User: The target is a blue (type 1) copper domain-containing protein from Halomicrobium zhouii: MAGCGGGGSSEPQGEVTAEVTLTEDEAFDPLRVHVAEGEAVRWINETGERRTVRANTEVDGSNEWELDLAIEAGETGAHTFQSSGVYSYHDAQDTHFLMCGAVAVGDTSEDDVGSLPCE

The starting nanobody, numbered sequentially along its chain, is: QVQLVETGGGLVQAGGSLRLSCAASGNISSILVMGWFRQAPGKQRELVAAINRRGSIYYADSVKGRFTISRDNTKGSVYLQMNSLKPEDTAVYYCAANTALPGDSLKRYWGRGTQVTVSS

Advisor: All structures and outcomes here are computed predictions, untested by experiment.

User: What do R54L, Y58R and L106G do to the nanobody?

Advisor: In CDR2, R54 grazes target S115 and Y58 rests against target T95 and F97, while L106 in CDR3 meets target L31. The design scores far below the starting sequence, which remains the current lead. No reliable binding pose emerges, possibly because aromatic and aliphatic packing are disrupted together.

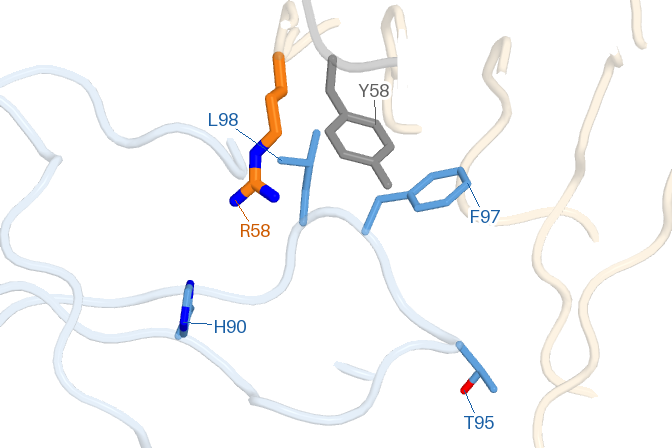
Y58R is shown with the old side chain gray, the new one orange, and target residues including T95 and F97 blue. The close-ups each come from a single predicted structure, whose polar contacts are dashed; the discussion ignores those that don't recur across predictions.

User: What about I57F, D104M and R108F?

Advisor: I57 in CDR2 brushes target F97. In CDR3, D104 pairs with the backbone of target L31 and forms a salt bridge with target R32, while R108 bridges to target E26 and contacts target L98. The predicted effect is strongly negative, with no dependable pose. Replacing complementary charges with hydrophobic groups is a plausible cause.

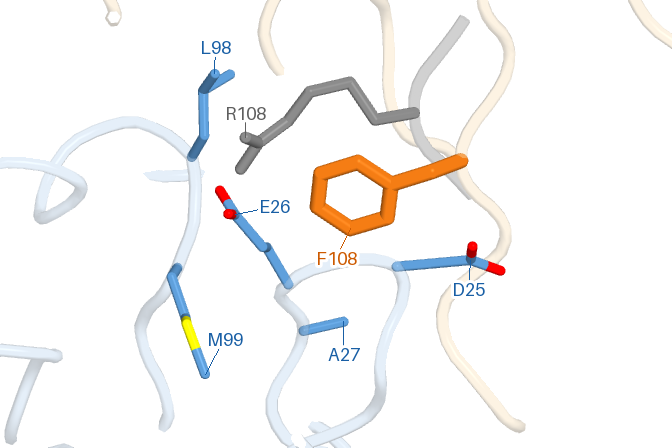
R108F appears near target D25, E26 and L98.

User: How do V33L, S56F and G103L fare?

Advisor: V33 in CDR1 touches target C118, S56 in CDR2 touches target F97, and G103 in CDR3 skims target D29 and P30. This design scores about level with the current lead and is not kept. L33 also reaches target F97 and L98, but binder N52 and R108 lose packing there, perhaps cancelling the gain.

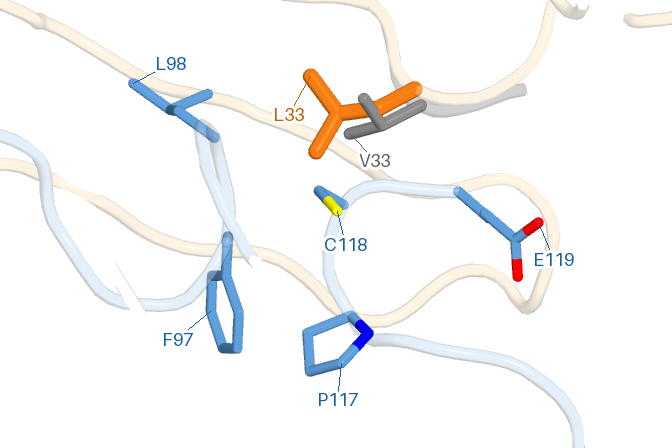
V33L is drawn with target F97, L98 and C118.

User: And S105T with L106P?

Advisor: These CDR3 residues lie against target D29 and L31, respectively. The design scores below the current lead. P106 shifts to target A27 and D29, and binder D104 and N98 lose hydrogen bonds to the target backbone. Proline's rigid ring may bend the loop out of register.

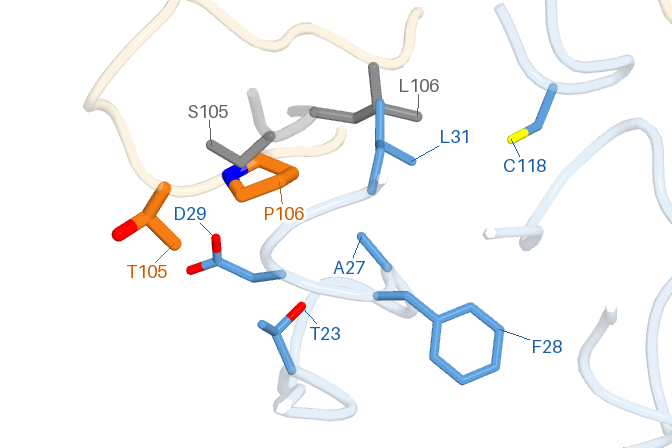
L106P and S105T are shown beside target A27, D29 and L31.

User: What happens with D104S and L106F?

Advisor: D104 holds target L31 and R32, and L106 also leans on target L31. Here the predicted effect is large and negative. F106 contacts target A27 and L31, but S104 makes no lasting contact, suggesting that aromatic packing cannot replace the aspartate's salt bridge and hydrogen bonds.

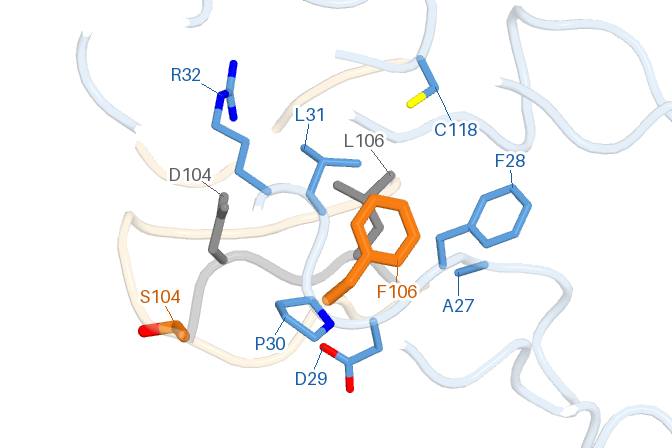
L106F and D104S appear with target A27, L31 and R32.

User: Suppose the mutations are V33P and S105E?

Advisor: V33 sits against target C118, and S105 against target D29. The pair scores far below the current lead. P33 contacts target L98, C118 and E119, but E105 hardly reaches D29, and binder N98 and D104 lose bonds to the target backbone. Repulsion from D29 and strain from proline could both contribute.

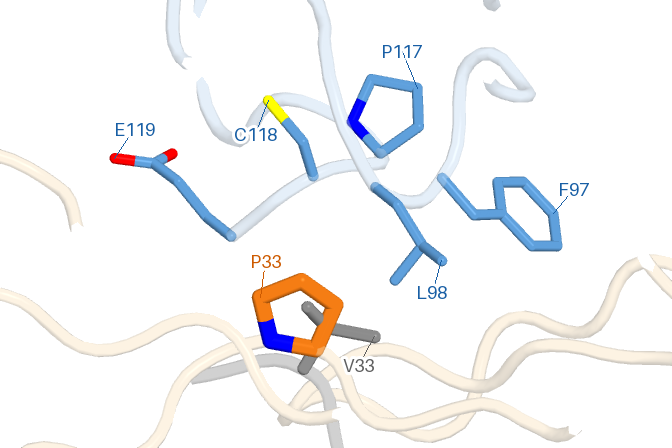
V33P is shown near target L98, C118 and E119.

User: What about S105T with L106Q?

Advisor: S105 contacts target D29, and L106 contacts target L31. The design scores above the current lead and replaces it, so both mutations carry forward. The packing persists, while T105 hydrogen-bonds to the backbone of target F28 and Q106 to that of target C118, a partner binder N98 loses. Only position 106 differs from the S105T and L106P design, so glutamine is favored over proline, probably because it is flexible and can donate hydrogen bonds.

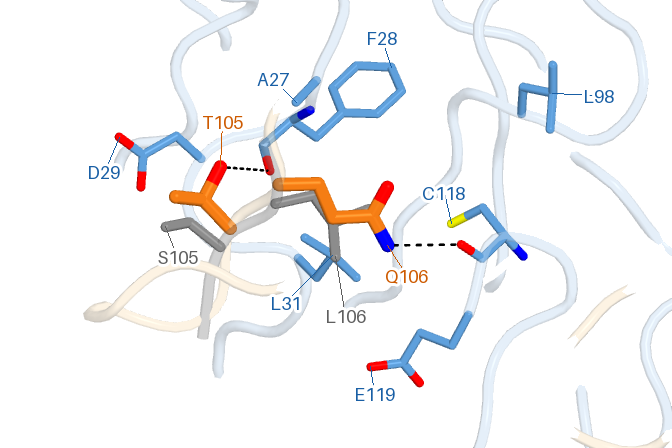
L106Q and S105T are drawn with target F28, D29, L31 and C118.

User: From there, what do L32N, K107Y and R108H do?

Advisor: L32 in CDR1 touches target E119. In CDR3, K107 forms a salt bridge with target D25, as R108 does with target E26 and D94. The predicted effect is strongly negative, and the nanobody cannot be placed with confidence. Removing positive charge opposite this acidic patch is a likely reason.

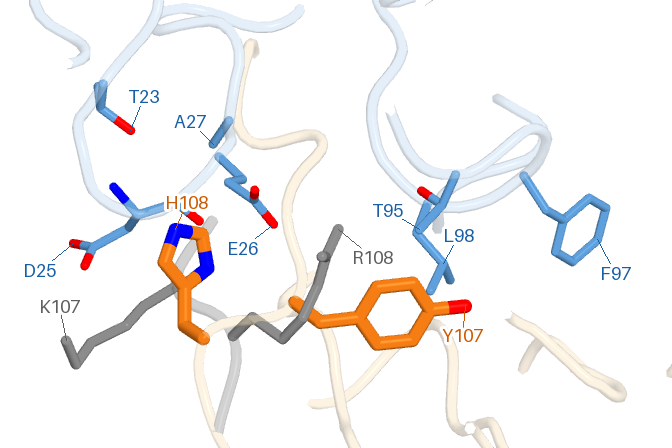
R108H and K107Y are laid onto the earlier design's pose, near target D25, E26 and L98.

User: How about N98I and Q106Y?

Advisor: Both CDR3 residues hydrogen-bond to the target backbone, N98 at target L98 and Q106 at target C118. The design scores far below the current lead. No convincing complex forms, perhaps because the larger, less polar replacements cannot reproduce the amides' bonds.

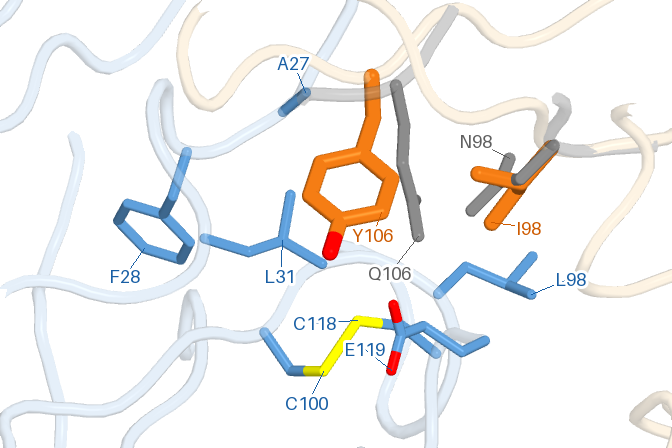
Q106Y and N98I are overlaid on the earlier pose, with target L31, L98 and C118.

User: And N98A with R108Y?

Advisor: N98 and R108 both bond to the backbone of target L98, and R108 also pairs with target E26 and D94. A large negative effect is predicted, with no trustworthy pose. Losing these polar interactions may explain it, though neither mutation is isolated.

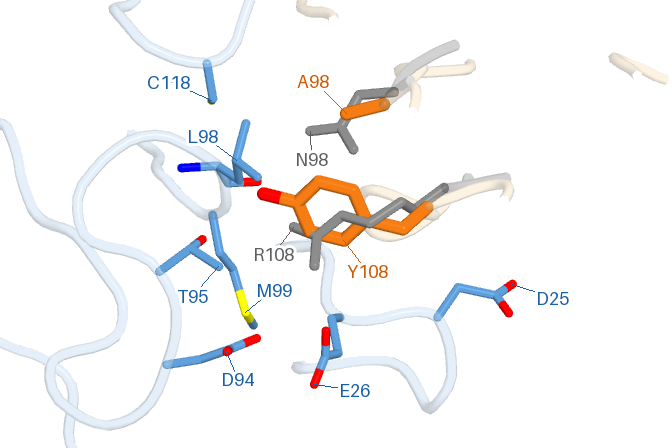
R108Y and N98A are placed on the earlier pose, beside target E26, D94 and L98.

User: What comes of L32W and S56T?

Advisor: L32 rests on target E119, while S56 only grazes target F97. This design scores far below the current lead. Its placement is uncertain, so contacts offer no explanation, though tryptophan may be too bulky beside the end of the target chain.

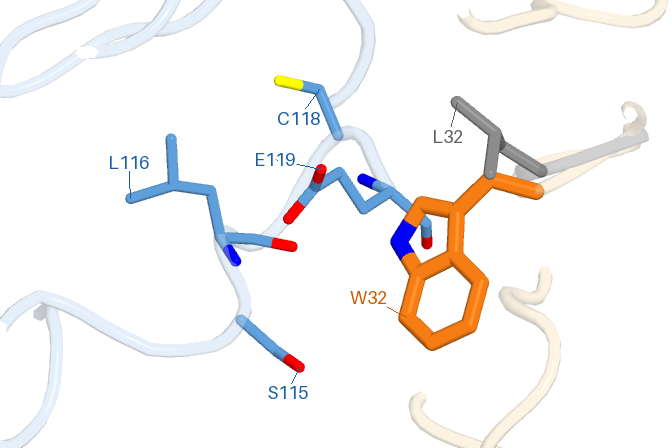
L32W is superimposed on the earlier pose, near target C118 and E119.

User: What about N52F, R54T and K107R?

Advisor: In CDR2, N52 hydrogen-bonds to the backbone of target P117 and R54 touches target S115, while K107 in CDR3 pairs with target D25. The predicted effect is sharply negative, without a reliable pose. K107R preserves the charge, so the CDR2 mutations seem the likelier cause.

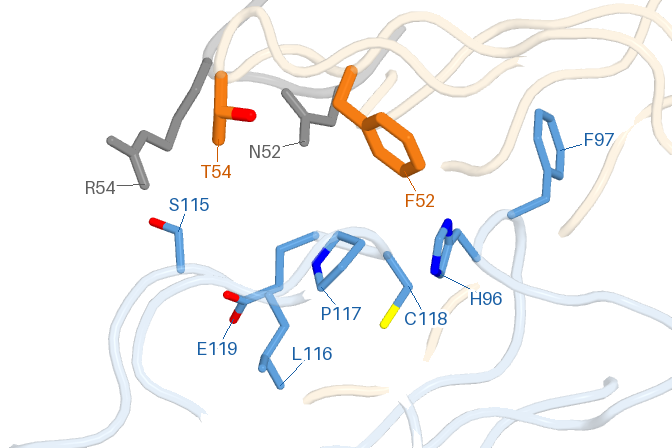
N52F and R54T appear with target F97, S115 and P117.

User: How do A50N and T105K perform?

Advisor: A50 in CDR2 lies against target F97, and T105 touches target D29 and bonds to the backbone of target F28. The design scores below the current lead. N50 gains a hydrogen bond to the backbone of target H96 and K105 a salt bridge with D29, but the F28 bond disappears. The new interactions may not repay that loss and the cost of burying polar groups.

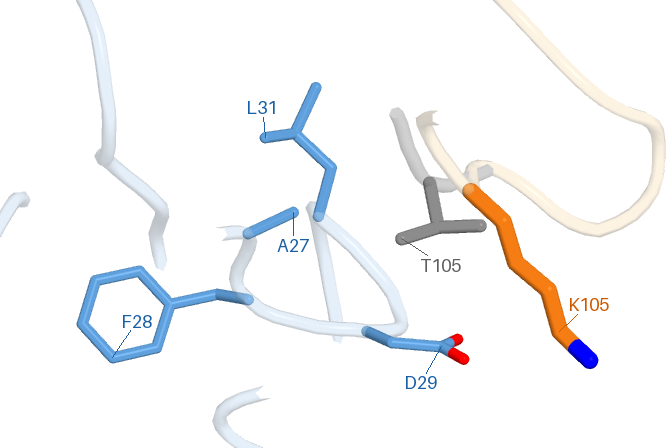
T105K is shown beside target F28 and D29.

User: What if the mutations are S56T, T99V and Q106T?

Advisor: S56 skims target F97, T99 in CDR3 has no stable target contact, and Q106 engages target L31 and C118. The predicted effect is roughly neutral, and the current lead stays. T56 settles against F97, T106 makes only glancing contacts, and binder K107 loses its salt bridge. Glutamine's bond to C118 therefore seems dispensable here, and the tolerance of S56T points toward L32W in their earlier pairing.

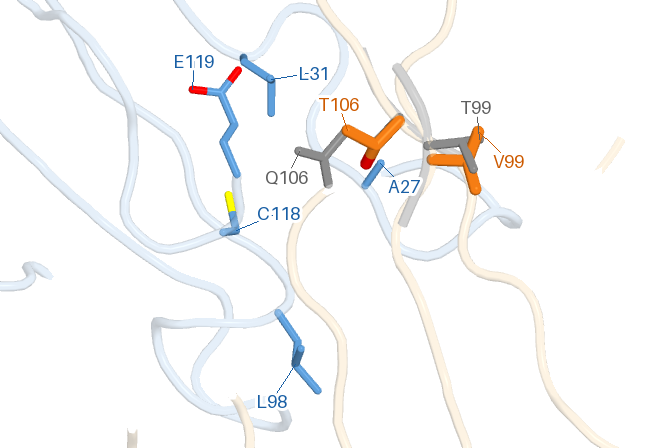
Q106T and T99V are drawn with target A27, L31 and C118.

User: And L32H with V33Y?

Advisor: L32 contacts target E119, and V33 nestles among target F97, L98 and C118. The pair scores far below the current lead, and no clear pose is found. Tyrosine may overfill a space that accepts leucine, although the histidine could also matter.

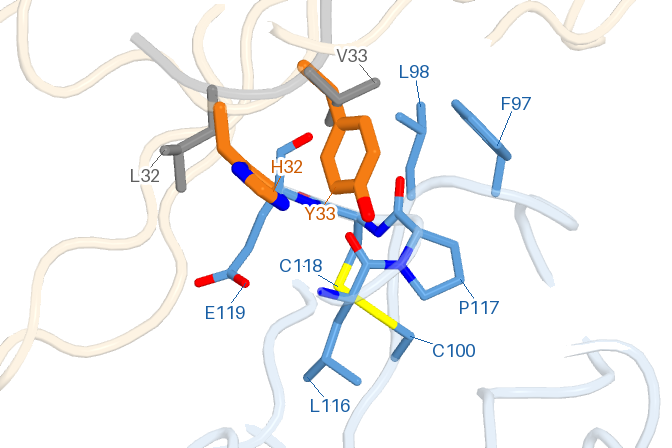
V33Y and L32H are laid onto the earlier pose, with target F97, L98, C118 and E119.

User: What do I31L, L32N and V33A do?

Advisor: In CDR1, I31 makes no lasting target contact, L32 meets target E119, and V33 touches target F97, L98 and C118. The predicted effect is positive, and this design becomes the current lead. Binder L31 stays off the interface, N32 still touches E119, and A33 retains C118 while its backbone hydrogen-bonds to that of E119. Binder N98 regains its bond to C118, and R108 adds a backbone bond with target D25. Alanine may let the chains sit closer, but the credit belongs to the mutations as a group.

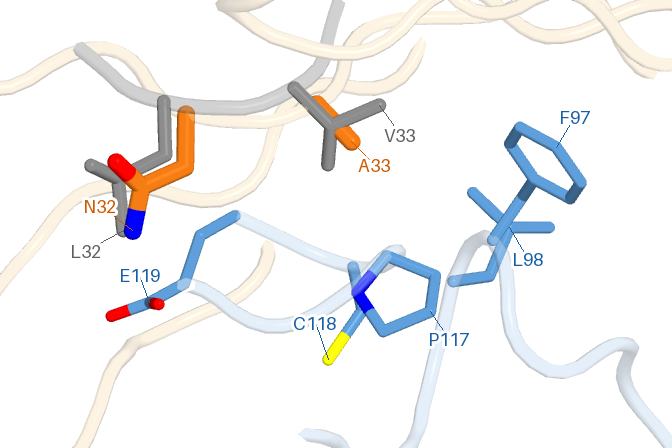
V33A and L32N appear near target F97, L98, C118 and E119.

User: On that background, what about T99V and Q106P?

Advisor: T99 has no steady target partner, while Q106 touches target L31 and bonds to target C118. The design scores far below the current lead. V99 remains out of contact, P106 lies against target A27 and L31, and binder D104 loses its bonds to the backbone of target L31 and R32. The earlier proline at 106 brings the same losses, which supports loop distortion as the cause.

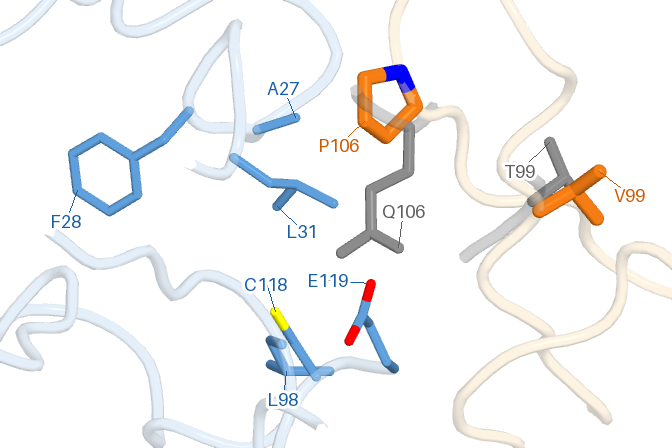
Q106P and T99V are shown with target A27, L31 and C118.

User: How do N52K, S56V and Y58R fare?

Advisor: N52 bonds to the backbone of target P117, S56 touches target F97, and Y58 covers target T95 and F97. The predicted effect is strongly negative, leaving no credible pose. Long, charged side chains probably suit the surface around F97 poorly.

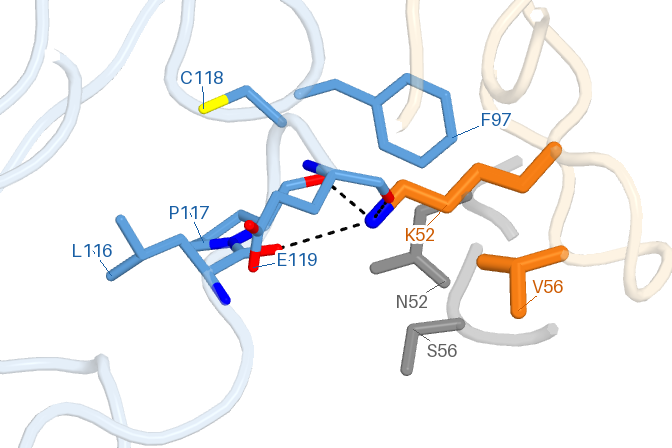
N52K and S56V are drawn beside target F97 and P117.

User: What about I57V, N98S and T105I?

Advisor: I57 brushes target F97, N98 bonds to the backbone of target L98 and C118, and T105 to that of target F28. This design scores far below the current lead. V57 still grazes F97, S98 keeps only the L98 bond, and I105 touches target D29 without bonding to F28. Binder A33, R54 and Q106 also lose hydrogen bonds, suggesting that the polar contacts support one another.

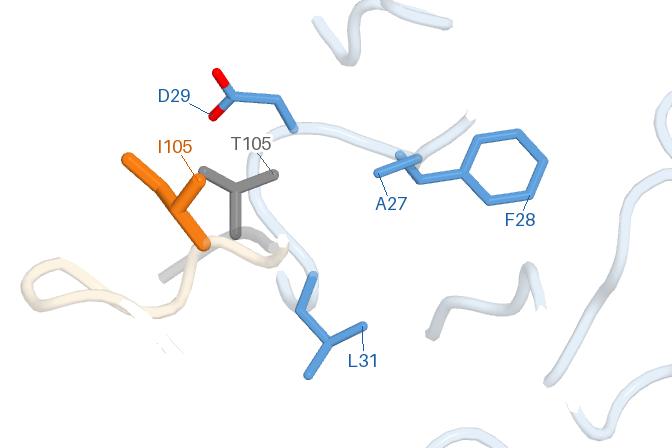
T105I appears with target F28 and D29.

User: Which design is best overall?

Advisor: It is the one carrying I31L, L32N, V33A, S105T and L106Q, which scores above the start and has a confidently predicted interface: QVQLVETGGGLVQAGGSLRLSCAASGNISSLNAMGWFRQAPGKQRELVAAINRRGSIYYADSVKGRFTISRDNTKGSVYLQMNSLKPEDTAVYYCAANTALPGDTQKRYWGRGTQVTVSS

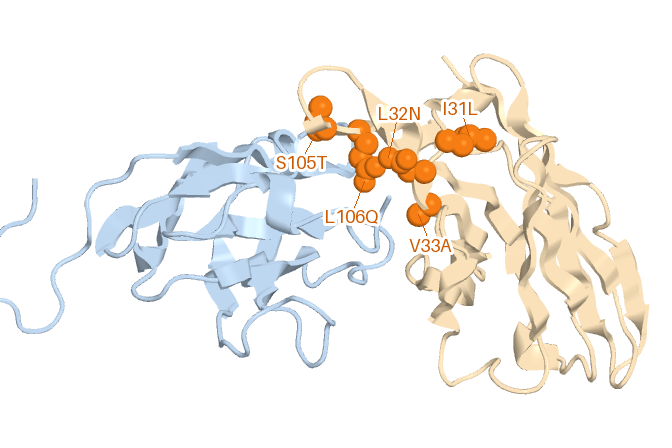
The whole final complex shows the target in pale blue, the binder in pale orange, and side chains that differ from the start as orange spheres.

User: What does this target want from a binder?

Advisor: The predictions favor hydrogen bonds to the target's exposed backbone, arranged around a hydrophobic patch. Binder F37 and L47 in the framework, with A50, S56 and Y58 in CDR2, cover target T95, F97 and L98. Around them, neutral polar residues reach the target backbone: binder N52 to target P117, N98 to L98 and C118, T105 to F28, and Q106 to C118, although threonine also seems tolerated at 106. A small residue at binder position 33 appears to suit backbone pairing with target E119.

They also favor keeping the charges in CDR3, with acidic D104 facing target R32 and basic K107 and R108 beside target D25 and E26.

They disfavor proline at binder position 106, aromatic rings at 32, 33 or 106, positive charges at 52 and 58, and replacement of N98, D104 or R108. Every design combines mutations, so these preferences for individual positions remain inferences.